The site on this target posed a mixed chemical problem. Strands and loops offered backbone groups and asparagine amides that need hydrogen-bond partners once buried, interleaved with aromatic and aliphatic side chains suited to nonpolar packing. The target was the putative cysteine repeat modular protein 1 (PbCRM1) of Campylobacter hominis, possibly a single domain of it, and the binder was an antibody Fv. All structures and effects came from comparing computed models, and none was measured.

Target: MIFDELKEKLKLIPIANYAQIAQNGDYLIYDSSSRENANTQIRNFQIILARNTLEMETYSILKELKDMEDKIFRFESERRQTILNGVKSAFITNTLYAYIFSLEIKEKRVC

Starting Fv: VH: QVQLVQSGGGLVKPGGSLRLSCAASGFDLNIFAMSWIRQAPGKGLEWVSDISGLSDRKEYADFVKGRLTISRDNVKNSMYLHMNSLRVEDTAVYYCARLNLKDSVWGQGTLVTVSA VL: EIVMTQSPGTLSLSPGETATLSCRASQMVKDEYVAWYQQRRGQAPRLLIYGASRRATDTPDRFRGSGSGTDFILTISRLEPEDFAVYYCQYQYNYLITFGQGTKLEIK

Predicted starting complex, target first:
Amino acid sequence: MIFDELKEKLKLIPIANYAQIAQNGDYLIYDSSSRENANTQIRNFQIILARNTLEMETYSILKELKDMEDKIFRFESERRQTILNGVKSAFITNTLYAYIFSLEIKEKRVC
Amino acid sequence: QVQLVQSGGGLVKPGGSLRLSCAASGFDLNIFAMSWIRQAPGKGLEWVSDISGLSDRKEYADFVKGRLTISRDNVKNSMYLHMNSLRVEDTAVYYCARLNLKDSVWGQGTLVTVSA
Amino acid sequence: EIVMTQSPGTLSLSPGETATLSCRASQMVKDEYVAWYQQRRGQAPRLLIYGASRRATDTPDRFRGSGSGTDFILTISRLEPEDFAVYYCQYQYNYLITFGQGTKLEIK
């Protein structure tokens, strides 16, 4: 299952919502599942890089973002299309800043 | 020249309503978590409410839950505290603040007086 | 829930003396989220110390934060007239912000 692959290969902490983020870490939210047609499953995820502002350096964070983007596209394959719908950022608390990757994965179903 | 400029406030009877305003300049309010802190006359600082940078999460102290509502308006670069069902014990100076780890920005404070 | 308890409530000293202000958390806290604020009469608070021991921008070096875990100390050496104010310890972690009740530093 793609959820387990994302979690394990990217070393992400699965959570249900942003309220579970209390400290630095890399997190995974499973947003939704739908079908484009009888043969194609669509799943939406968010990958969240949360950092407190004591440890943030602009140049270092840009490298982390690029590295995460590259890792995400490693899941691309003949039967799997990986679409990054955007990256946004904001303070999720007064002390934690988050970079949020909105990820869509289309998979051909294995019958 | 990062600033928070407050407006609103005043005298209101118990059970009444007010809206406090907090306008940011020198930074984009909409990506920051923001806070309301109050201080009764001669008393200490007391946290009232927070709103996250995504506006997806709002938190309230137990003593105000259900009566106050925090919100923001990205177009006006402003934050609000909507106050309803006010009580005499809500009399305080109300501060809006950006409370980051390494710095803070505070408004000048707005007095709310609740008196019969 | 975490309560920050400050002592003493009031501290009366003269300029030039050293003030020692205490703040105790009701349970173990993360030091990086502990702060000290100064509030002079008629003014908004200002951040003095963050991360328990690091001075904020424009904080004079006579202000020193120390302690860890549950017990935190603000030391103010060689008191200046402008240092006579109210001081708050503060903890913010996750979605919670709490202040101590304050210590008033007044001129003797």

Numbering is sequential along each chain. Antibody residues carry the prefix VH or VL, and all others belong to the target. Each step was compared with the parent sequence, the best design up to that point.

Step 1 combined VH S52L with VL I97V and was predicted to be severely damaging. VH Ser52, in CDR-H2, had rested against target Ile92, while VL Ile97 in CDR-L3 only grazed target Asn94. The variant had no reliable binding mode. Leucine may have crowded the strand, although the two substitutions were not separated.

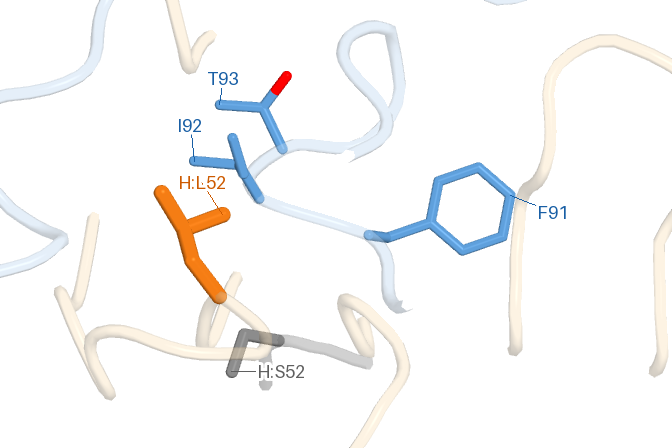
VH S52L beside target Phe91, Ile92 and Thr93, with the old side chain gray, the new one orange and the target blue. Dashes in these pictures mark polar contacts in a single prediction; some don't hold up in repeat predictions, and the text doesn't count them.

In step 2, VL Y93G was predicted to be damaging. This CDR-L3 tyrosine had lain against target Ala22, and without it the Fv could not be placed with confidence. Glycine removes the packing surface and loosens the backbone, either of which could have mattered.

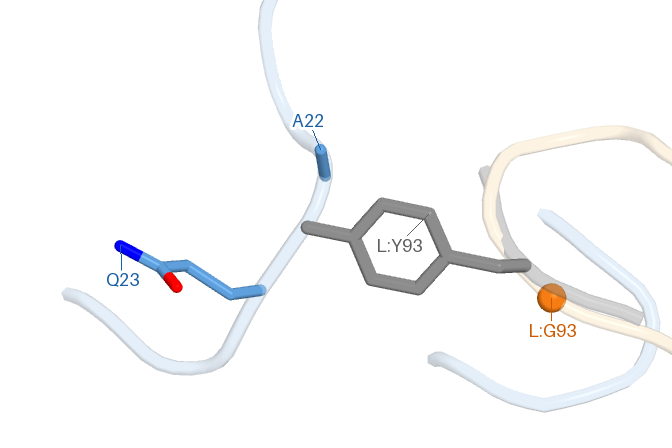
VL Y93G near target Ala22 and Gln23.

Step 3 paired VH S52L with VL Y50E, a combination predicted to be damaging. Besides enlarging the serine at target Ile92, it put a charge in place of a framework ring that had covered target Leu54. No dependable pose emerged. Leucine at VH 52 was common to steps 1 and 3, making it suspect without isolating it.

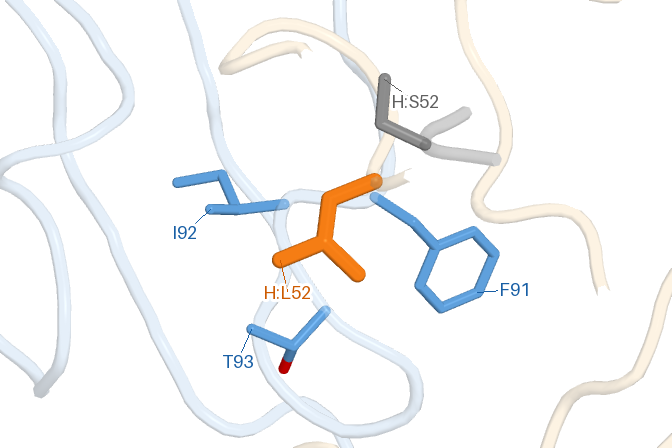
VH S52L next to target Phe91, Ile92 and Thr93.

Step 4 introduced VH N100I, VL E32I and VL Y95L, together predicted to be advantageous. In CDR-H3, VH Ile100 traded a hydrogen bond to the target Asn94 backbone for packing on Phe91. In CDR-L1, VL Ile32 settled against target Leu54, which the glutamate had hardly reached. VL Leu95 kept contact with target Thr93 but lost the tyrosine's hydrogen bond to the Tyr18 backbone and its packing on Ala19. Better coverage of nonpolar side chains plausibly outweighed those losses, and the variant became the parent sequence.

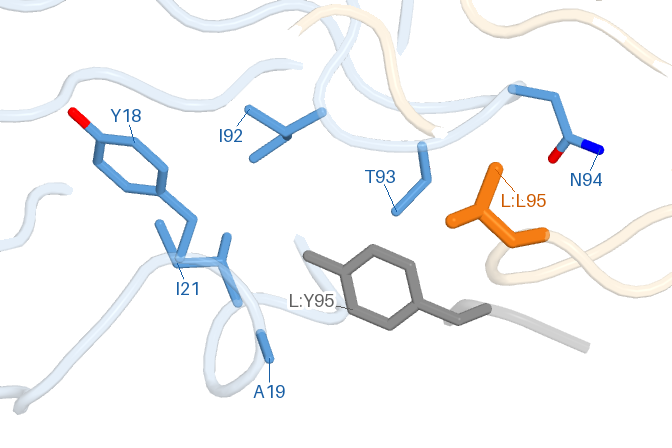
VL Y95L among target Tyr18, Ala19, Ile21, Ile92, Thr93 and Asn94.

For step 5, VH F32M, VH I100Y and VL N94L were jointly predicted to be highly damaging. Both VH residues had packed on target Phe91, and VL Asn94 had touched target Ala22. The resulting pose was too uncertain to show which change was responsible.

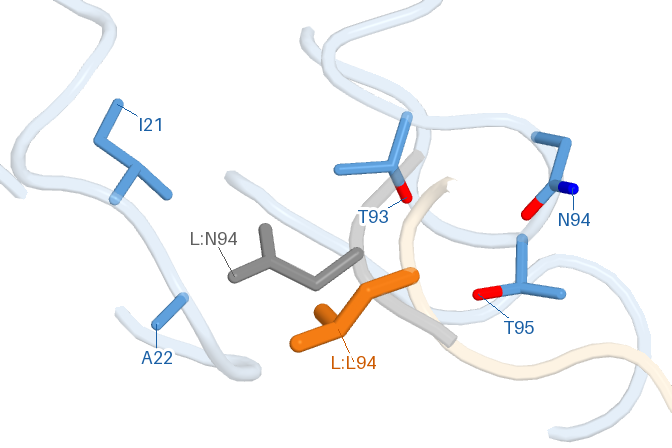
VL N94L with target Ile21, Ala22, Thr93, Asn94 and Thr95.

VH I31N, in step 6, was predicted to be tolerated, with essentially no change. Like the isoleucine, this CDR-H1 asparagine touched target Ala90 and formed a backbone hydrogen bond with Phe91, a bond that needs no particular side chain. Elsewhere, backbone bonds appeared to target Phe91, Ile92 and Asn94, while some packing on Ile92 and Tyr18 disappeared. The parent sequence was retained.

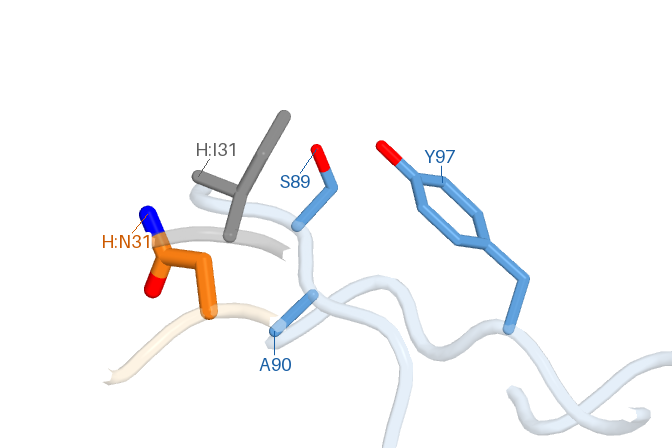
VH I31N near target Ser89, Ala90 and Tyr97.

Step 7 made VH D56N and VL Y33F, and the pair was predicted to be damaging. VH Asn56 lost the aspartate's contact with target Tyr18. VL Phe33 still packed on target Thr95 but, lacking a hydroxyl, no longer hydrogen-bonded to Asn52. Either loss could explain the decline.

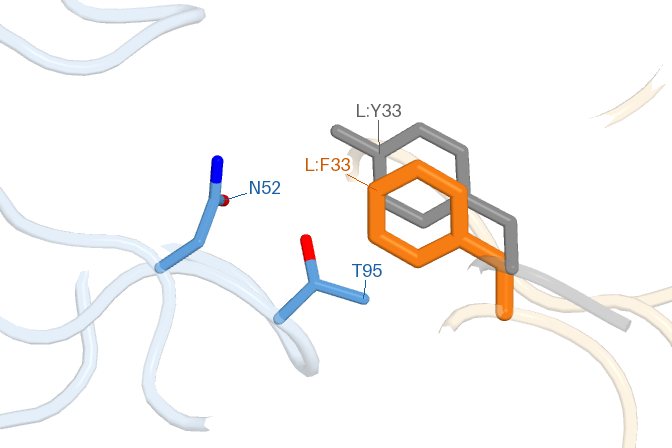
VL Y33F beside target Asn52 and Thr95.

In step 8, VH I100L, VH L101I and VL L95A were predicted to be tolerated, leaving the design about level. VH Leu100 still met target Phe91, VH Ile101 still met Leu54 and Thr95, and even VL Ala95 reached Thr93. These positions seemed to allow some aliphatic variation, though opposing effects may have cancelled. None was carried forward.

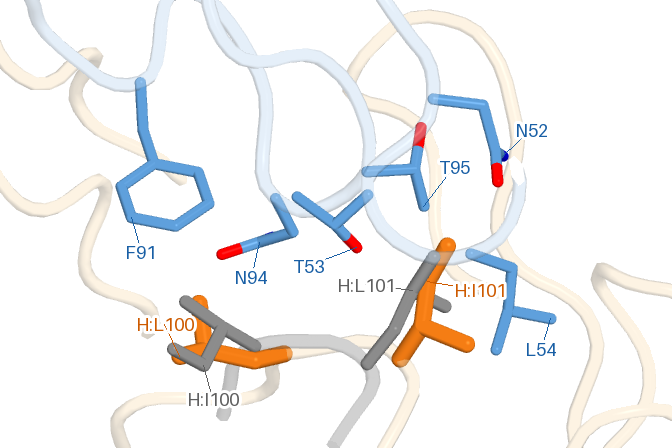
VH L101I and I100L with target Asn52, Thr53, Leu54, Phe91, Asn94 and Thr95.

Step 9 combined VH I31N with VH L101V, which was predicted to be advantageous. VH Asn31 preserved the contacts with target Ala90 and Phe91. VH Val101 kept the leucine's packing on target Leu54 and Thr95 and added a backbone hydrogen bond with Asn94. Because I31N alone had been neutral, the valine probably supplied the gain, perhaps through a more compact fit. The new bond could not be the whole explanation, having also appeared in step 6. Both substitutions entered the parent sequence.

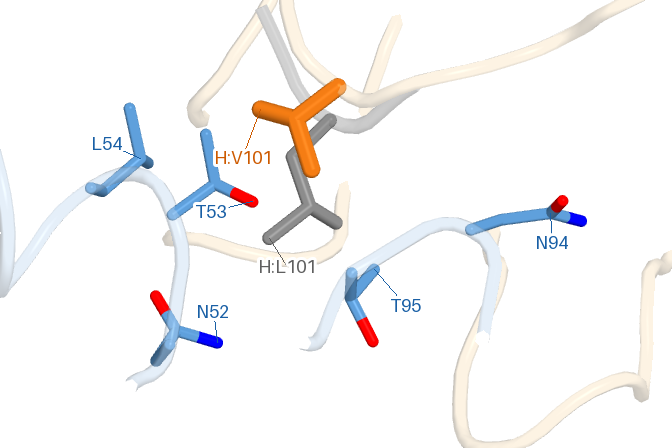
VH L101V near target Asn52, Thr53, Leu54, Asn94 and Thr95.

VH F32M with VL I32T, in step 10, was predicted to be damaging. The methionine still touched target Phe91 and the threonine still touched Leu54, so the contacts alone did not explain the result. A flexible chain in place of a ring, or a hydroxyl beside a leucine, may have packed less well.

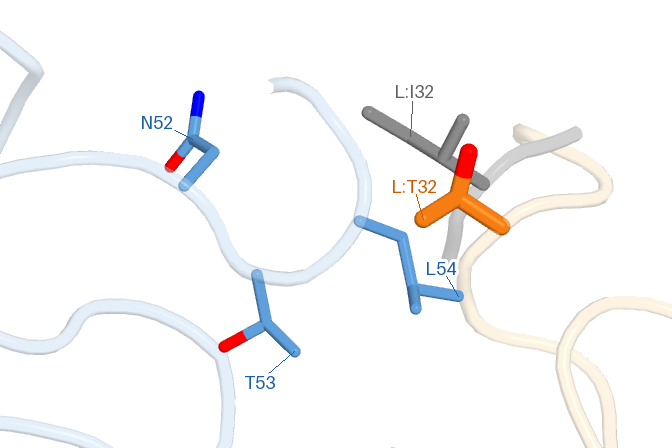
VL I32T alongside target Asn52, Thr53 and Leu54.

In step 11, VH I100F alone was predicted to be severely damaging. The isoleucine's packing on target Phe91 gave way to a complex with no trustworthy pose. Together with the tyrosine of step 5 and the leucine of step 8, this suggested room for an aliphatic side chain but not for a ring.

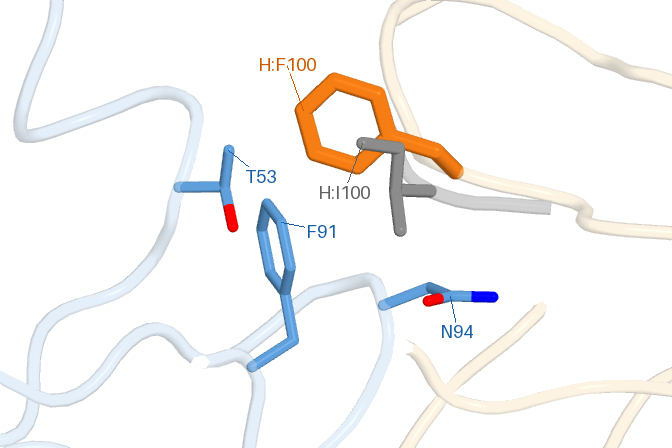
VH I100F with target Thr53, Phe91 and Asn94.

Step 12, the reversion VL L95Y, was predicted to be advantageous. The tyrosine packed on target Ala22 as well as Thr93, rather than resuming its original contacts with Tyr18 and Ala19. CDR-H2 also readjusted: VH Ser52 and VH Arg57 gained hydrogen bonds to the backbones of target Ile92 and Ala19, and VH Leu54 reached target Ile100, while VH Asp50 and VH Gly53 lost bonds to Asn94 and Phe91. The broader ring probably filled this space better, hinting that step 4 had gained despite its leucine. This variant became the parent sequence.

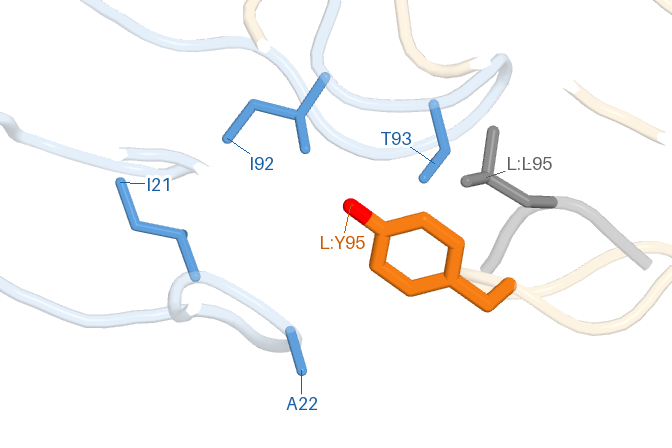
VL L95Y among target Ile21, Ala22, Ile92 and Thr93.

Step 13 brought together VH R57F, VH L99R and VL N94M, and was predicted to be highly damaging. VH Arg57 had packed on target Ala19 and bonded to its backbone, and VH Leu99 had just brushed target Asn94. VL Asn94 had hydrogen-bonded to target Asn52 and the Ala22 backbone, and through its own backbone to Thr93 and Thr95. No credible pose remained, perhaps because phenylalanine and methionine could not replace those side-chain bonds, or because the new arginine did not fit.

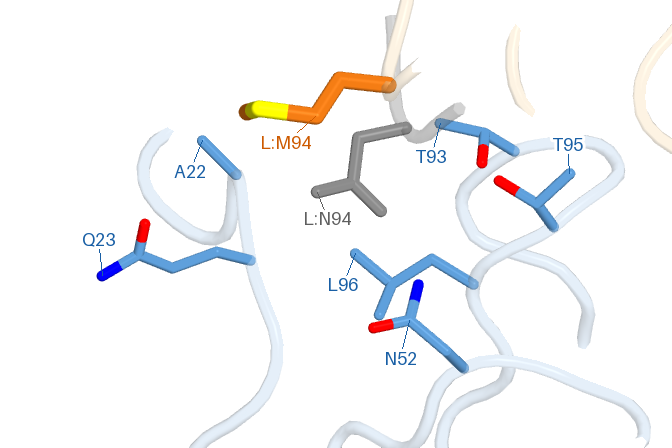
VL N94M, laid onto the pose of the parent sequence, with target Ala22, Gln23, Asn52, Thr93, Thr95 and Leu96.

In step 14, VH S55L and VH L99I were predicted to be strongly damaging. VH Ser55 had sat against the helical target residues Tyr18 and Ala19, whereas VH Leu99 made only marginal contact with Asn94. The binding mode became uncertain. Crowding at the helix or a reshaped CDR-H3 could each account for that.

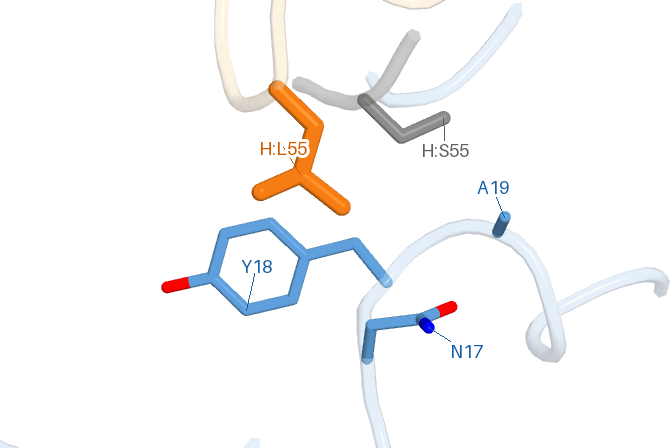
VH S55L beside target Asn17, Tyr18 and Ala19.

Step 15 combined VH L54F, VL Y33I and VL Q92L and was predicted to be severely damaging. VH Phe54 kept target Tyr18 and Ile100 and reached Lys88, but lost Ala90, Ile92 and the backbone bond with Phe91. VL Ile33 packed on target Leu54 and Thr95 without the tyrosine's hydrogen bond to the Thr53 backbone. VL Leu92 retained packing on target Asn94 and Thr95 but lost the glutamine's bond to Asn94. The salt bridge from VL Lys30 to target Glu55 also vanished. Added nonpolar surface apparently could not repay the lost polar interactions.

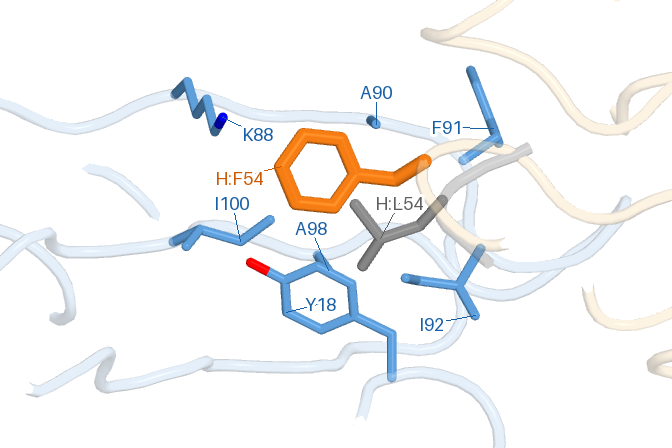
VH L54F among target Tyr18, Lys88, Ala90, Phe91, Ile92, Ala98 and Ile100.

The best design was the parent sequence from step 12, carrying VH I31N, N100I and L101V and VL E32I. It was predicted to be far better than the start, with a confidently modelled interface.

Final Fv: VH: QVQLVQSGGGLVKPGGSLRLSCAASGFDLNNFAMSWIRQAPGKGLEWVSDISGLSDRKEYADFVKGRLTISRDNVKNSMYLHMNSLRVEDTAVYYCARLIVKDSVWGQGTLVTVSA VL: EIVMTQSPGTLSLSPGETATLSCRASQMVKDIYVAWYQQRRGQAPRLLIYGASRRATDTPDRFRGSGSGTDFILTISRLEPEDFAVYYCQYQYNYLITFGQGTKLEIK

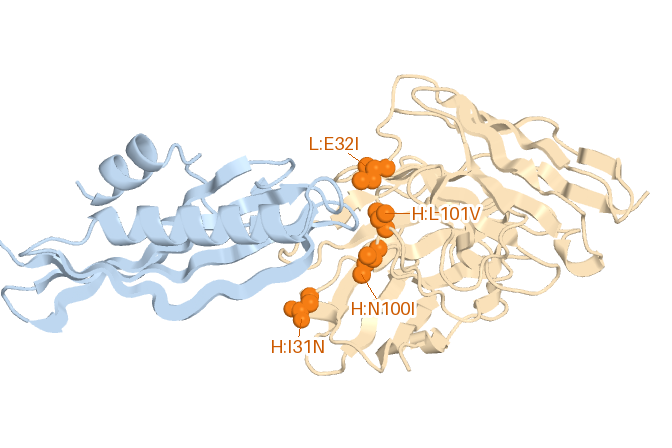
The final complex, with the target pale blue, the Fv pale orange and side chains that differ from the start as orange spheres.

The predictions favored compact nonpolar packing on target Phe91 and Leu54. Phe91 was served by VH Phe32 and an aliphatic residue at VH 100, and Leu54 by VH Val101 and VL Ile32. CDR-H1 and CDR-H2 bonded to the target backbone at Phe91 and Ile92, with small serines at VH 52 and 55, leucine at VH 54 and some freedom at VH 31. Tyrosines were preferred at VL 93 and 95, around target Asn52, Ala22 and Thr93. The models also favored keeping the hydrogen-bonding side chains of VH Arg57, VL Tyr33, VL Gln92 and VL Asn94, although these were changed only in combinations. They disfavored a ring at VH 100, glycine at VL 93, and variants that enlarged the CDR-H2 serines or replaced those polar partners with nonpolar residues.